# Antibody variants against a DUF192 domain-containing protein

The target was a DUF192 domain-containing protein from Pelistega ratti.

Target sequence: MAKTSSIPEAPPHTITLHFPKQILTAEIVNNSTSRAKGLMFRQKLEKNTGMLFVFPDSQRRCFWMKNTFIPLSIAYIDHHHQIIDILDLHPLDETAICSSQPAMFALEVNQGWFDQHHIRVGDTINIPLLSAY

Starting antibody Fv, with heavy and light chains each numbered sequentially: VH: QVQLQQSGPELVRPGASVKISCKASGYDFSFLIFNWVKQRPGQGLEWIGWIFAKDGRKKYNEKFKGKATLTVDKSSSTAFMQLSSLTSEDSAVYFCATEEDEDEEYWGQGTTVTVSS VL: DIVMTQAAFSNPVTLGTSASISCRSSKSLLDPYGDDALYWYLQRPGQSPQLLIYRSSNRASGVPDRFSGSGSGTDFALRISRVEAEDVGVYYCGQDEYGRITFGTGTKLELK

Predicted complex (target, then binder):
């Protein structure tokens, strides 16, 4: 038995992101521990799902694919909810891939998902209010 | 839960090669990354490299390039490390380790290699 | 190259008291996500290493809550409250921020 905690883990928080012709269900990671783990060790990412990284401030962000098996694309998103970069991330590549400008959010999806749904740099994402408390 | 079983002790001559095995069970072998670690008697831990079981992608500590060769065999669910051109500096315990998740790391029992005339 | 520095010995401790083990990195260990890529391991006599703490302050599965990690950047500590006989061994810090894993030299914890 790998776990010894007597307290059950809470399920991850998710959010529905509405794009013009597609819905994406994204897990929210909003603290340093959950952001650092990200999608590590996951064997797959279900169709039309992703992970939304929420940062406490707007700074240049860097991601890597350490321990990450799933081919991904990442969108870096500024505090105005505008996509500033879309980049491909390759499994197990520990090269840091950084935003070109300060980012408040990052959205990881299966590689190619943004292109498939015609989502481009400059587009605005409708990200619902995420402050709880 | 992953269990790792390493091959037994090796007594080898200088200049020879040795191949250590690390058999995994209890998890999908294809999604395991195997790290290899050296520990000389009475000394600390030294990382050798890792290999991803799915496709054999690997990375070496520069110090061990040319000394260690990492491979996997999916059919036997086994990772291997070969050490070549053995010298007394290669006498050590060698560990394999892998993870199911970042908080669930598992180590083999270690394989002692003794290089002796 | 990155160097991880530990003292070779902690002061001997009495059962039930606390101990602290320090680790210093020659470079910052902050990962791309703002968390520290610093790990703590225990190797008990005759045994394989065991992960205790990942990313500076998170306990690995099955590790008692008397183990806690702290620190950021270049200076880190492992604290053991209420030391037990099974805690005897060598404690290693480790880093994996810079594309390779580097272990500290190890700190031996001894009972008085």
């Amino acid at each position: 038995m790998a776990k010894t905690s007597s307290i059950p883990e809470a399920p991850p928080h998710t959010i529905t992101l509405h794009f013009p012709k597609q819905i994406l269900t994204a897990e929210i990671v909003n603290n340093s521990t959950s952001r650092a783990k990200g999608l590590m060790f996951r064997q797959k990412l279900e169709k039309n799902t992703g992970m939304l990284f929420v940062f406490p401030d707007s700074q240049r962000r860097c991601f890597w694919m350490k321990n990450t098996f799933i081919p991904l694309s990442i969108a870096y998103i500024d505090h105005h909810h505008q996509i500033i970069d879309i980049l491909d991330l390759h499994p197990l590549d520990e090269t840091a891939i950084c935003s070109s400008q300060p980012a408040m959010f990052a959205l990881e999806v299966n590689q190619g998902w943004f292109d498939q749904h015609h989502i481009r740099v400059g587009d605005t994402i409708n990200i619902p209010l995420l402050s709880a408390y | 839960q992953v269990q790792l079983q390493q091959s037994g002790p090796e007594l080898v001559r200088p200049g020879a090669s040795v191949k250590i095995s690390c058999k995994a069970s209890g998890y999908d072998f294809s999604f395991l990354i195997f790290n290899w670690v050296k520990q000389r008697p009475g000394q600390g831990l030294e990382w050798i490299g890792w290999i991803f079981a799915k496709d054999g992608r690997k990375k070496y500590n520069e110090k061990f390039k040319g000394k260690a060769t990492l491979t996997v065999d999916k059919s036997s669910s086994t990772a291997f490390m070969q050490l070549s051109s053995l010298t007394s500096e290669d006498s050590a315990v060698y560990f394999c380790a892998t993870e199911e998740d970042e908080d669930e790391e598992y180590w083999g029992q270690g394989t002692t290699v003794t290089v002796s005339s | 190259d990155i160097v991880m520095t530990q003292a070779a010995f902690s002061n001997p401790v009495t059962l039930g008291t606390s101990a602290s083990i320090s680790c210093r990195s020659s470079k910052s260990l902050l990962d791309p996500y703002g968390d520290d890529a610093l790990y703590w391991y225990l190797q008990r006599p005759g045994q394989s290493p065991q992960l205790l703490i990942y990313r500076s302050s998170n306990r690995a599965s099955g590790v008692p809550d008397r183990f806690s990690g702290s620190g950021s950047g270049t200076d880190f500590a492992l604290r053991i409250s209420r030391v037990e006989a099974e805690d005897v061994g060598v404690y290693y810090c480790g880093q994996d921020e810079y594309g390779r894993i580097t272990f500290g030299t190890g700190t031996k914890l001894e009972l008085k």

All structures and binding effects described here were predicted by computation, and none was measured experimentally.

1. The first variant was heavy D55L + light Y33R. Heavy D55 had no steady contact, while light Y33 lay against target R35, A36, F63 and W64 and hydrogen-bonded to the W64 backbone. With both mutations, predicted affinity rose, and the variant became the best design so far. Light R33 kept that bond, added one to the target R35 backbone, and reached F53 and a salt bridge with E108. Heavy L55 only grazed target P91, whose backbone bond to heavy R57 was lost. The arginine's reach and charge offered a plausible explanation, but neither mutation was tested alone.

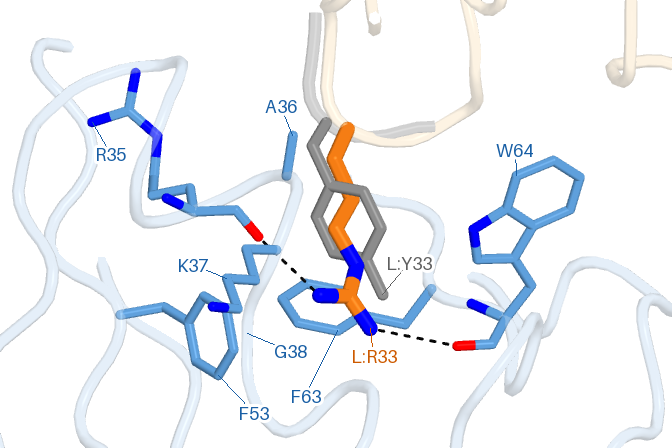
Light Y33R (old side chain gray, new one orange) is shown with target R35, A36, F53, F63 and W64 in blue. Each close-up shows one of several predicted models, with close polar atoms joined by dashes; the text goes by what most predictions agree on, which may be fewer bonds.

2. Heavy I33L + light R33Q changed an isoleucine that touched target F69, along with the newly placed arginine. The predicted effect on binding was about neutral, and the pair was not kept. Heavy L33 contacted target L92 instead. Light Q33 hydrogen-bonded to target R35 and lay against R35 and A36, but the salt bridge disappeared, as did contacts from light D31, P32 and E97 to target W64. Either these interactions mattered little or the leucine compensated.

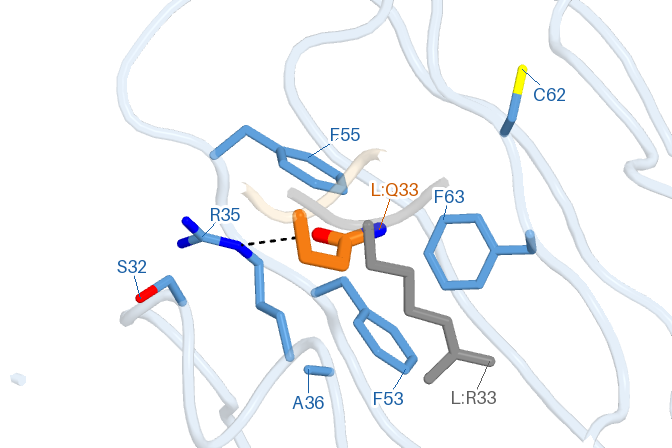
Light R33Q is shown with target R35, A36, F53 and F63.

3. Heavy Y27S + heavy F31D replaced two aromatic residues in CDR-H1. Y27 had hydrogen-bonded to target Q43, and F31 had rested on target Q43 and F69. The prediction placed this variant far below the best design so far. Heavy S27 made no lasting contact, and D31 touched only Q43, which gained a hydrogen bond from heavy K54. Short polar side chains probably covered this patch poorly, although the cost could not be divided between the mutations.

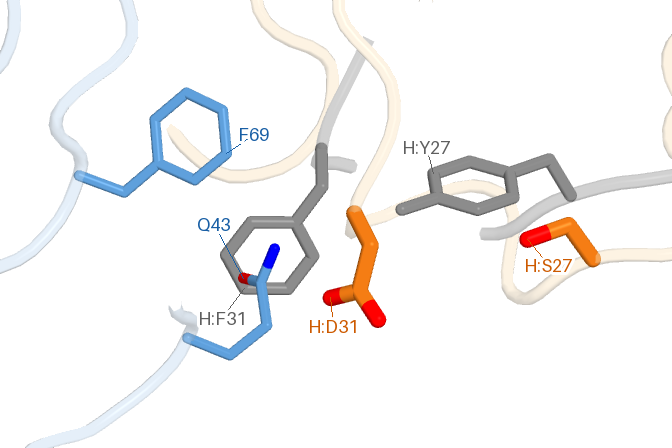
Heavy Y27S + heavy F31D is shown with target Q43 and F69.

4. Light R33N + light A37G shortened the arginine that reached target R35, W64 and E108, and an alanine that brushed target K66. In the model, the binder held the target about as firmly as before, and neither mutation was retained. Light N33 only skimmed target S32, R35 and F55, G37 made no steady contact, and light D31 and P32 left target W64. The contacts did not explain the tolerance, which again suggested that the arginine was replaceable.

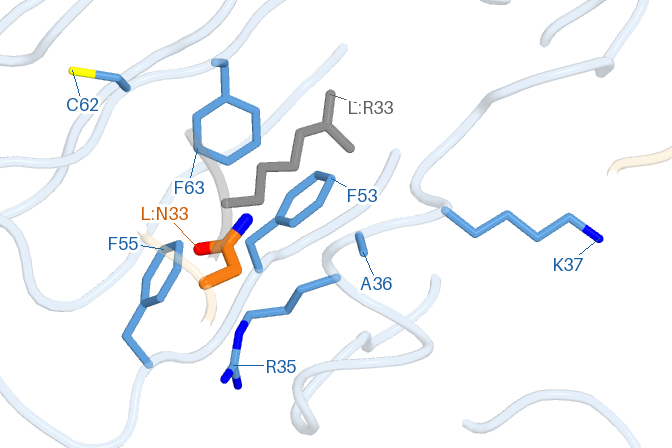
Light R33N is shown with target R35, A36, F53, F55 and F63.

5. Heavy E102Y altered a CDR-H3 glutamate lying against target K37 and F41. When it was applied, predicted binding went down. The tyrosine kept both neighbors and added target M40, but light D31, P32 and E97 lost contact with target W64. Since similar losses had been tolerated in variant 2, a likelier cause was the removal of negative charge near the lysine, or the bulk of the ring.

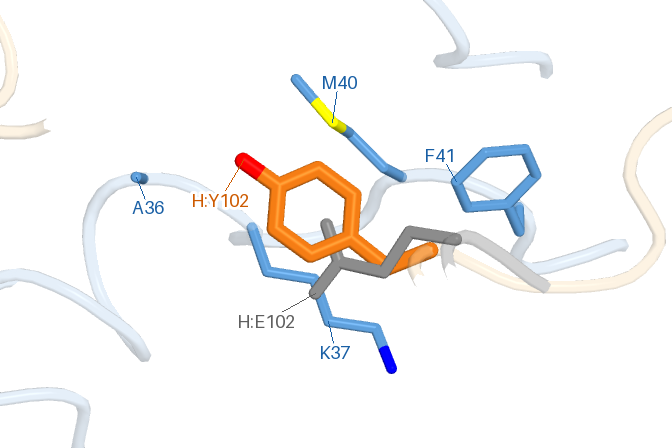
Heavy E102Y is shown with target K37, M40 and F41.

6. Light R55H + light D96Y changed two loops at once. R55 in CDR-L2 had touched target A36, and D96 in CDR-L3 had held target K66 through packing, a salt bridge and a backbone hydrogen bond. For a binder carrying both, predicted affinity fell steeply. The complex could not be modelled with confidence, so no new contacts could be assigned. Losing the charged partner of K66 was a plausible cause, though the histidine may have contributed.

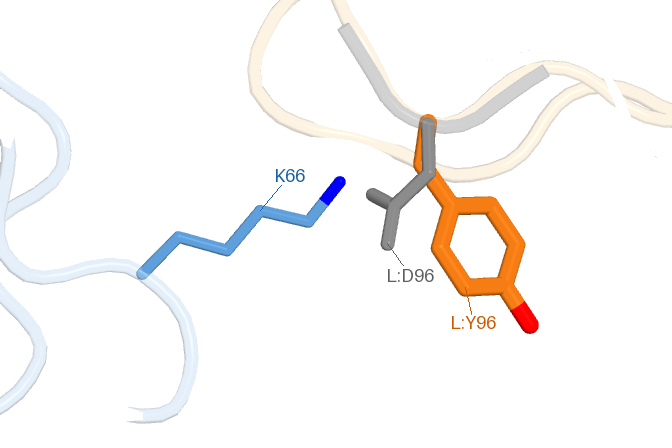
Light D96Y is shown with target K66.

7. Heavy W50Y + light R33T replaced the CDR-H2 tryptophan resting on target L92 and the arginine beside target R35 and W64. The computed effect on binding was strongly unfavorable. The antibody adopted a different pose, with heavy Y50 just reaching target A36, and light T33 lying against target I28 and V54 and hydrogen-bonding to N30. Because other substitutions of light R33 had been tolerated, suspicion fell on the loss of the large indole, although the branched threonine could not be excluded.

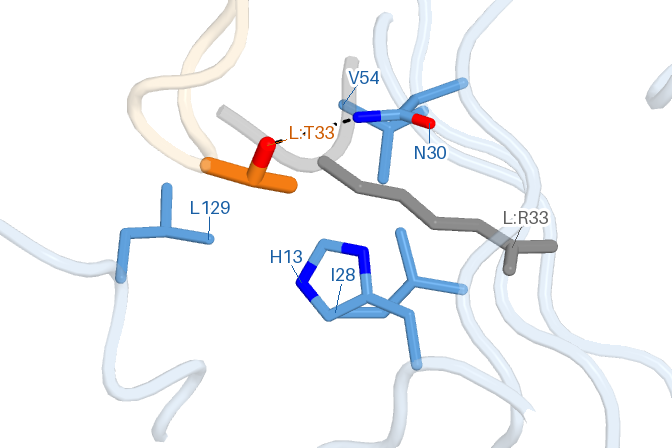
Light R33T is shown with target I28, N30 and V54, with the earlier binder superimposed on this variant's pose.

8. Light D35A trimmed a CDR-L1 aspartate that sat against target A36. The prediction put it above the best design so far, and it was carried forward. The alanine made only slight contact with A36, so added packing did not account for the gain. More probably, it helped to remove a carboxylate from beside a nonpolar helix residue, where the charge lost access to water without gaining a partner.

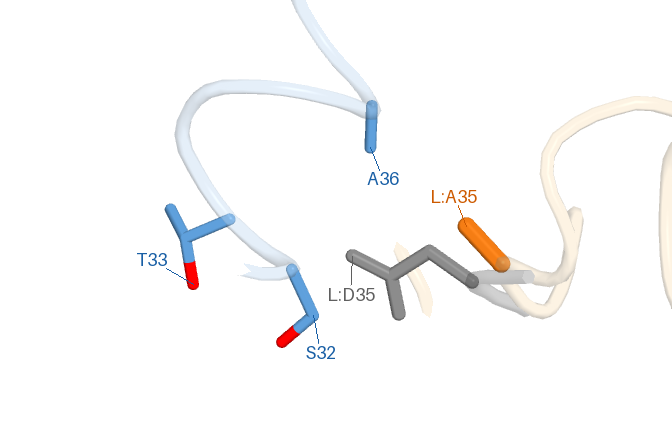
Light D35A is shown with target S32, T33 and A36.

9. Heavy D101E lengthened the CDR-H3 side chain that formed a salt bridge with target K37. With it, the modelled binder held the target less firmly. The salt bridge survived, but neighboring heavy E102 no longer lay against K37. Charge alone was apparently insufficient, and the extra methylene may have disturbed the fit of the loop around the lysine.

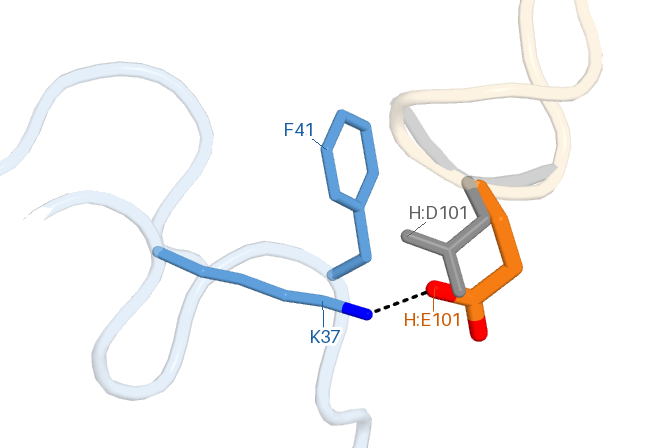
Heavy D101E is shown with target K37 and F41.

10. Light A35L + light D96W enlarged the alanine near target A36 and the aspartate paired with target K66. Predicted binding dropped sharply. Light L35 packed against A36, and W96 kept contact and a backbone hydrogen bond with K66 but could not form a salt bridge. Light R33 lost its bonds to the target W64 backbone and E108, and light R55 left A36. As in variant 6, an aromatic residue at light 96 accompanied a large decline, which implicated the lost charge pair, though crowding by the leucine was also possible.

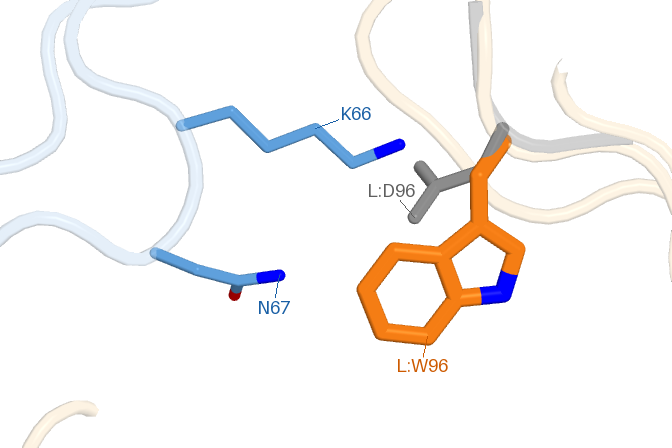
Light D96W is shown with target K66 and N67.

11. Light E97L exchanged a CDR-L3 glutamate that lay against target W64. Predicted affinity rose, and this variant became the best design so far. The leucine kept the contact, and adjacent light Y98 now also met the tryptophan. A nonpolar side chain probably suited the indole surface better than a carboxylate, and may have helped to seat its neighbor.

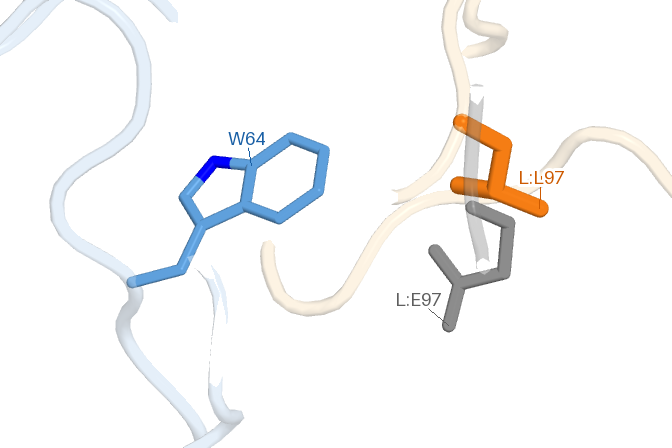
Light E97L is shown with target W64.

12. Light N58Q extended a CDR-L2 asparagine that only grazed target T33. Its computed effect on binding was roughly neutral, and it was not adopted. The glutamine made no steady contact, consistent with a peripheral position that contributed little with either amide.

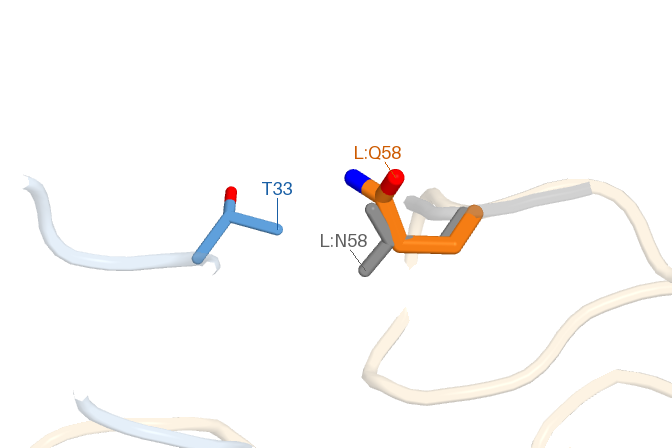
Light N58Q is shown with target T33.

13. Light D31Y replaced a CDR-L1 aspartate touching target W64. The prediction placed it below the best design so far. The tyrosine also touched W64, but light P32 lost contact with target A96. Light R33 gained target F53 while giving up A36 and its hydrogen bond to the W64 backbone. The ring seemed to shift the loop without offering enough in return.

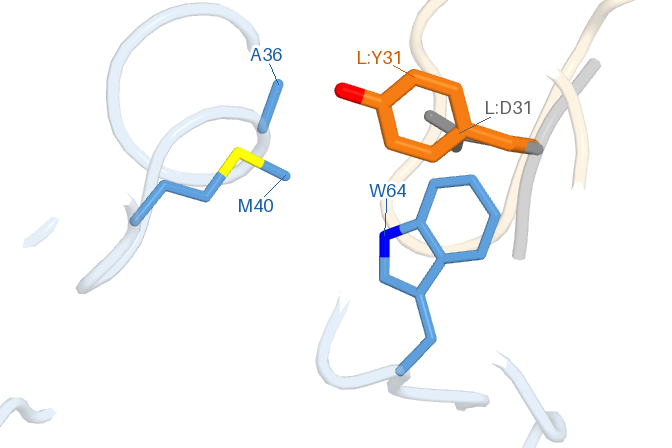
Light D31Y is shown with target A36, M40 and W64.

14. Heavy F52V + light L97Y changed a CDR-H2 phenylalanine resting on target F69 and L92, and the leucine against target W64. With this pair, the binder was predicted to hold the target far less firmly. Both new residues kept the same partners, and heavy I33 and L55 gained contacts with target N67 and L92, respectively. However, light Y39 lost a hydrogen bond to target K66, and light Y98 left W64. The valine may have underfilled its site, or the tyrosine may have displaced its neighbor; the pair did not separate these possibilities.

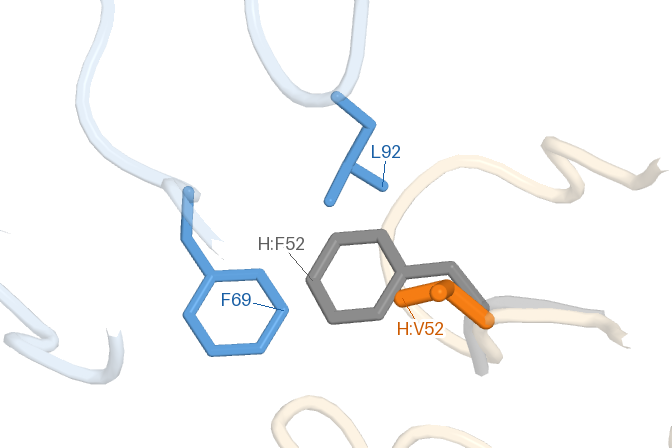
Heavy F52V is shown with target F69 and L92.

The best design overall was variant 11, carrying heavy D55L + light Y33R + light D35A + light E97L. It had a confidently modelled interface and was predicted to bind far better than the starting antibody.

Final sequence: VH: QVQLQQSGPELVRPGASVKISCKASGYDFSFLIFNWVKQRPGQGLEWIGWIFAKLGRKKYNEKFKGKATLTVDKSSSTAFMQLSSLTSEDSAVYFCATEEDEDEEYWGQGTTVTVSS VL: DIVMTQAAFSNPVTLGTSASISCRSSKSLLDPRGADALYWYLQRPGQSPQLLIYRSSNRASGVPDRFSGSGSGTDFALRISRVEAEDVGVYYCGQDLYGRITFGTGTKLELK

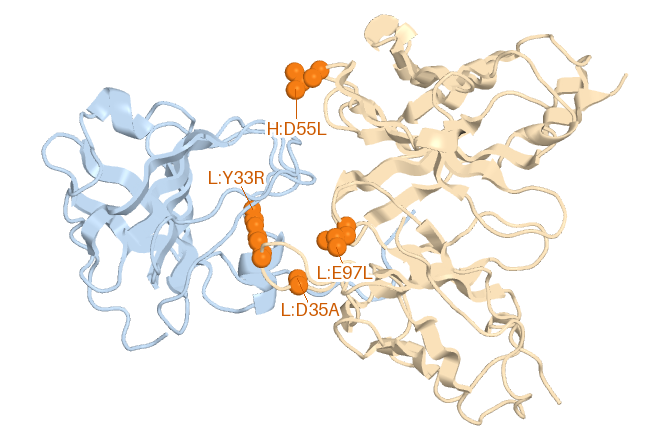
The final complex is shown with the target pale blue, the binder pale orange and the side chains that differ from the start as orange spheres.

Against this target, the predictions favored acidic partners for two lysines: heavy D101 and E102 at target K37, and light D96 at target K66. They also favored keeping heavy Y27, F31, W50 and F52 as an aromatic cover for target Q43, F69 and L92. The evidence for these aromatic residues and for light D96 came only from paired mutations.

The clearest predicted gains came from replacing acids that faced nonpolar surfaces, with a small alanine at light 35 beside target A36 and a leucine at light 97 against target W64. Arginine at light 33 bonded to the target backbone at R35 and W64, although variants with glutamine or asparagine fared similarly and the E108 salt bridge was absent from the final model.

The predictions argued against lengthening heavy D101, placing tyrosine at heavy 102 or light 31, and, less certainly, shrinking the heavy-chain aromatics or putting rings at light 96 and 97. Matching charge and size to each patch appeared to matter more than adding contacts.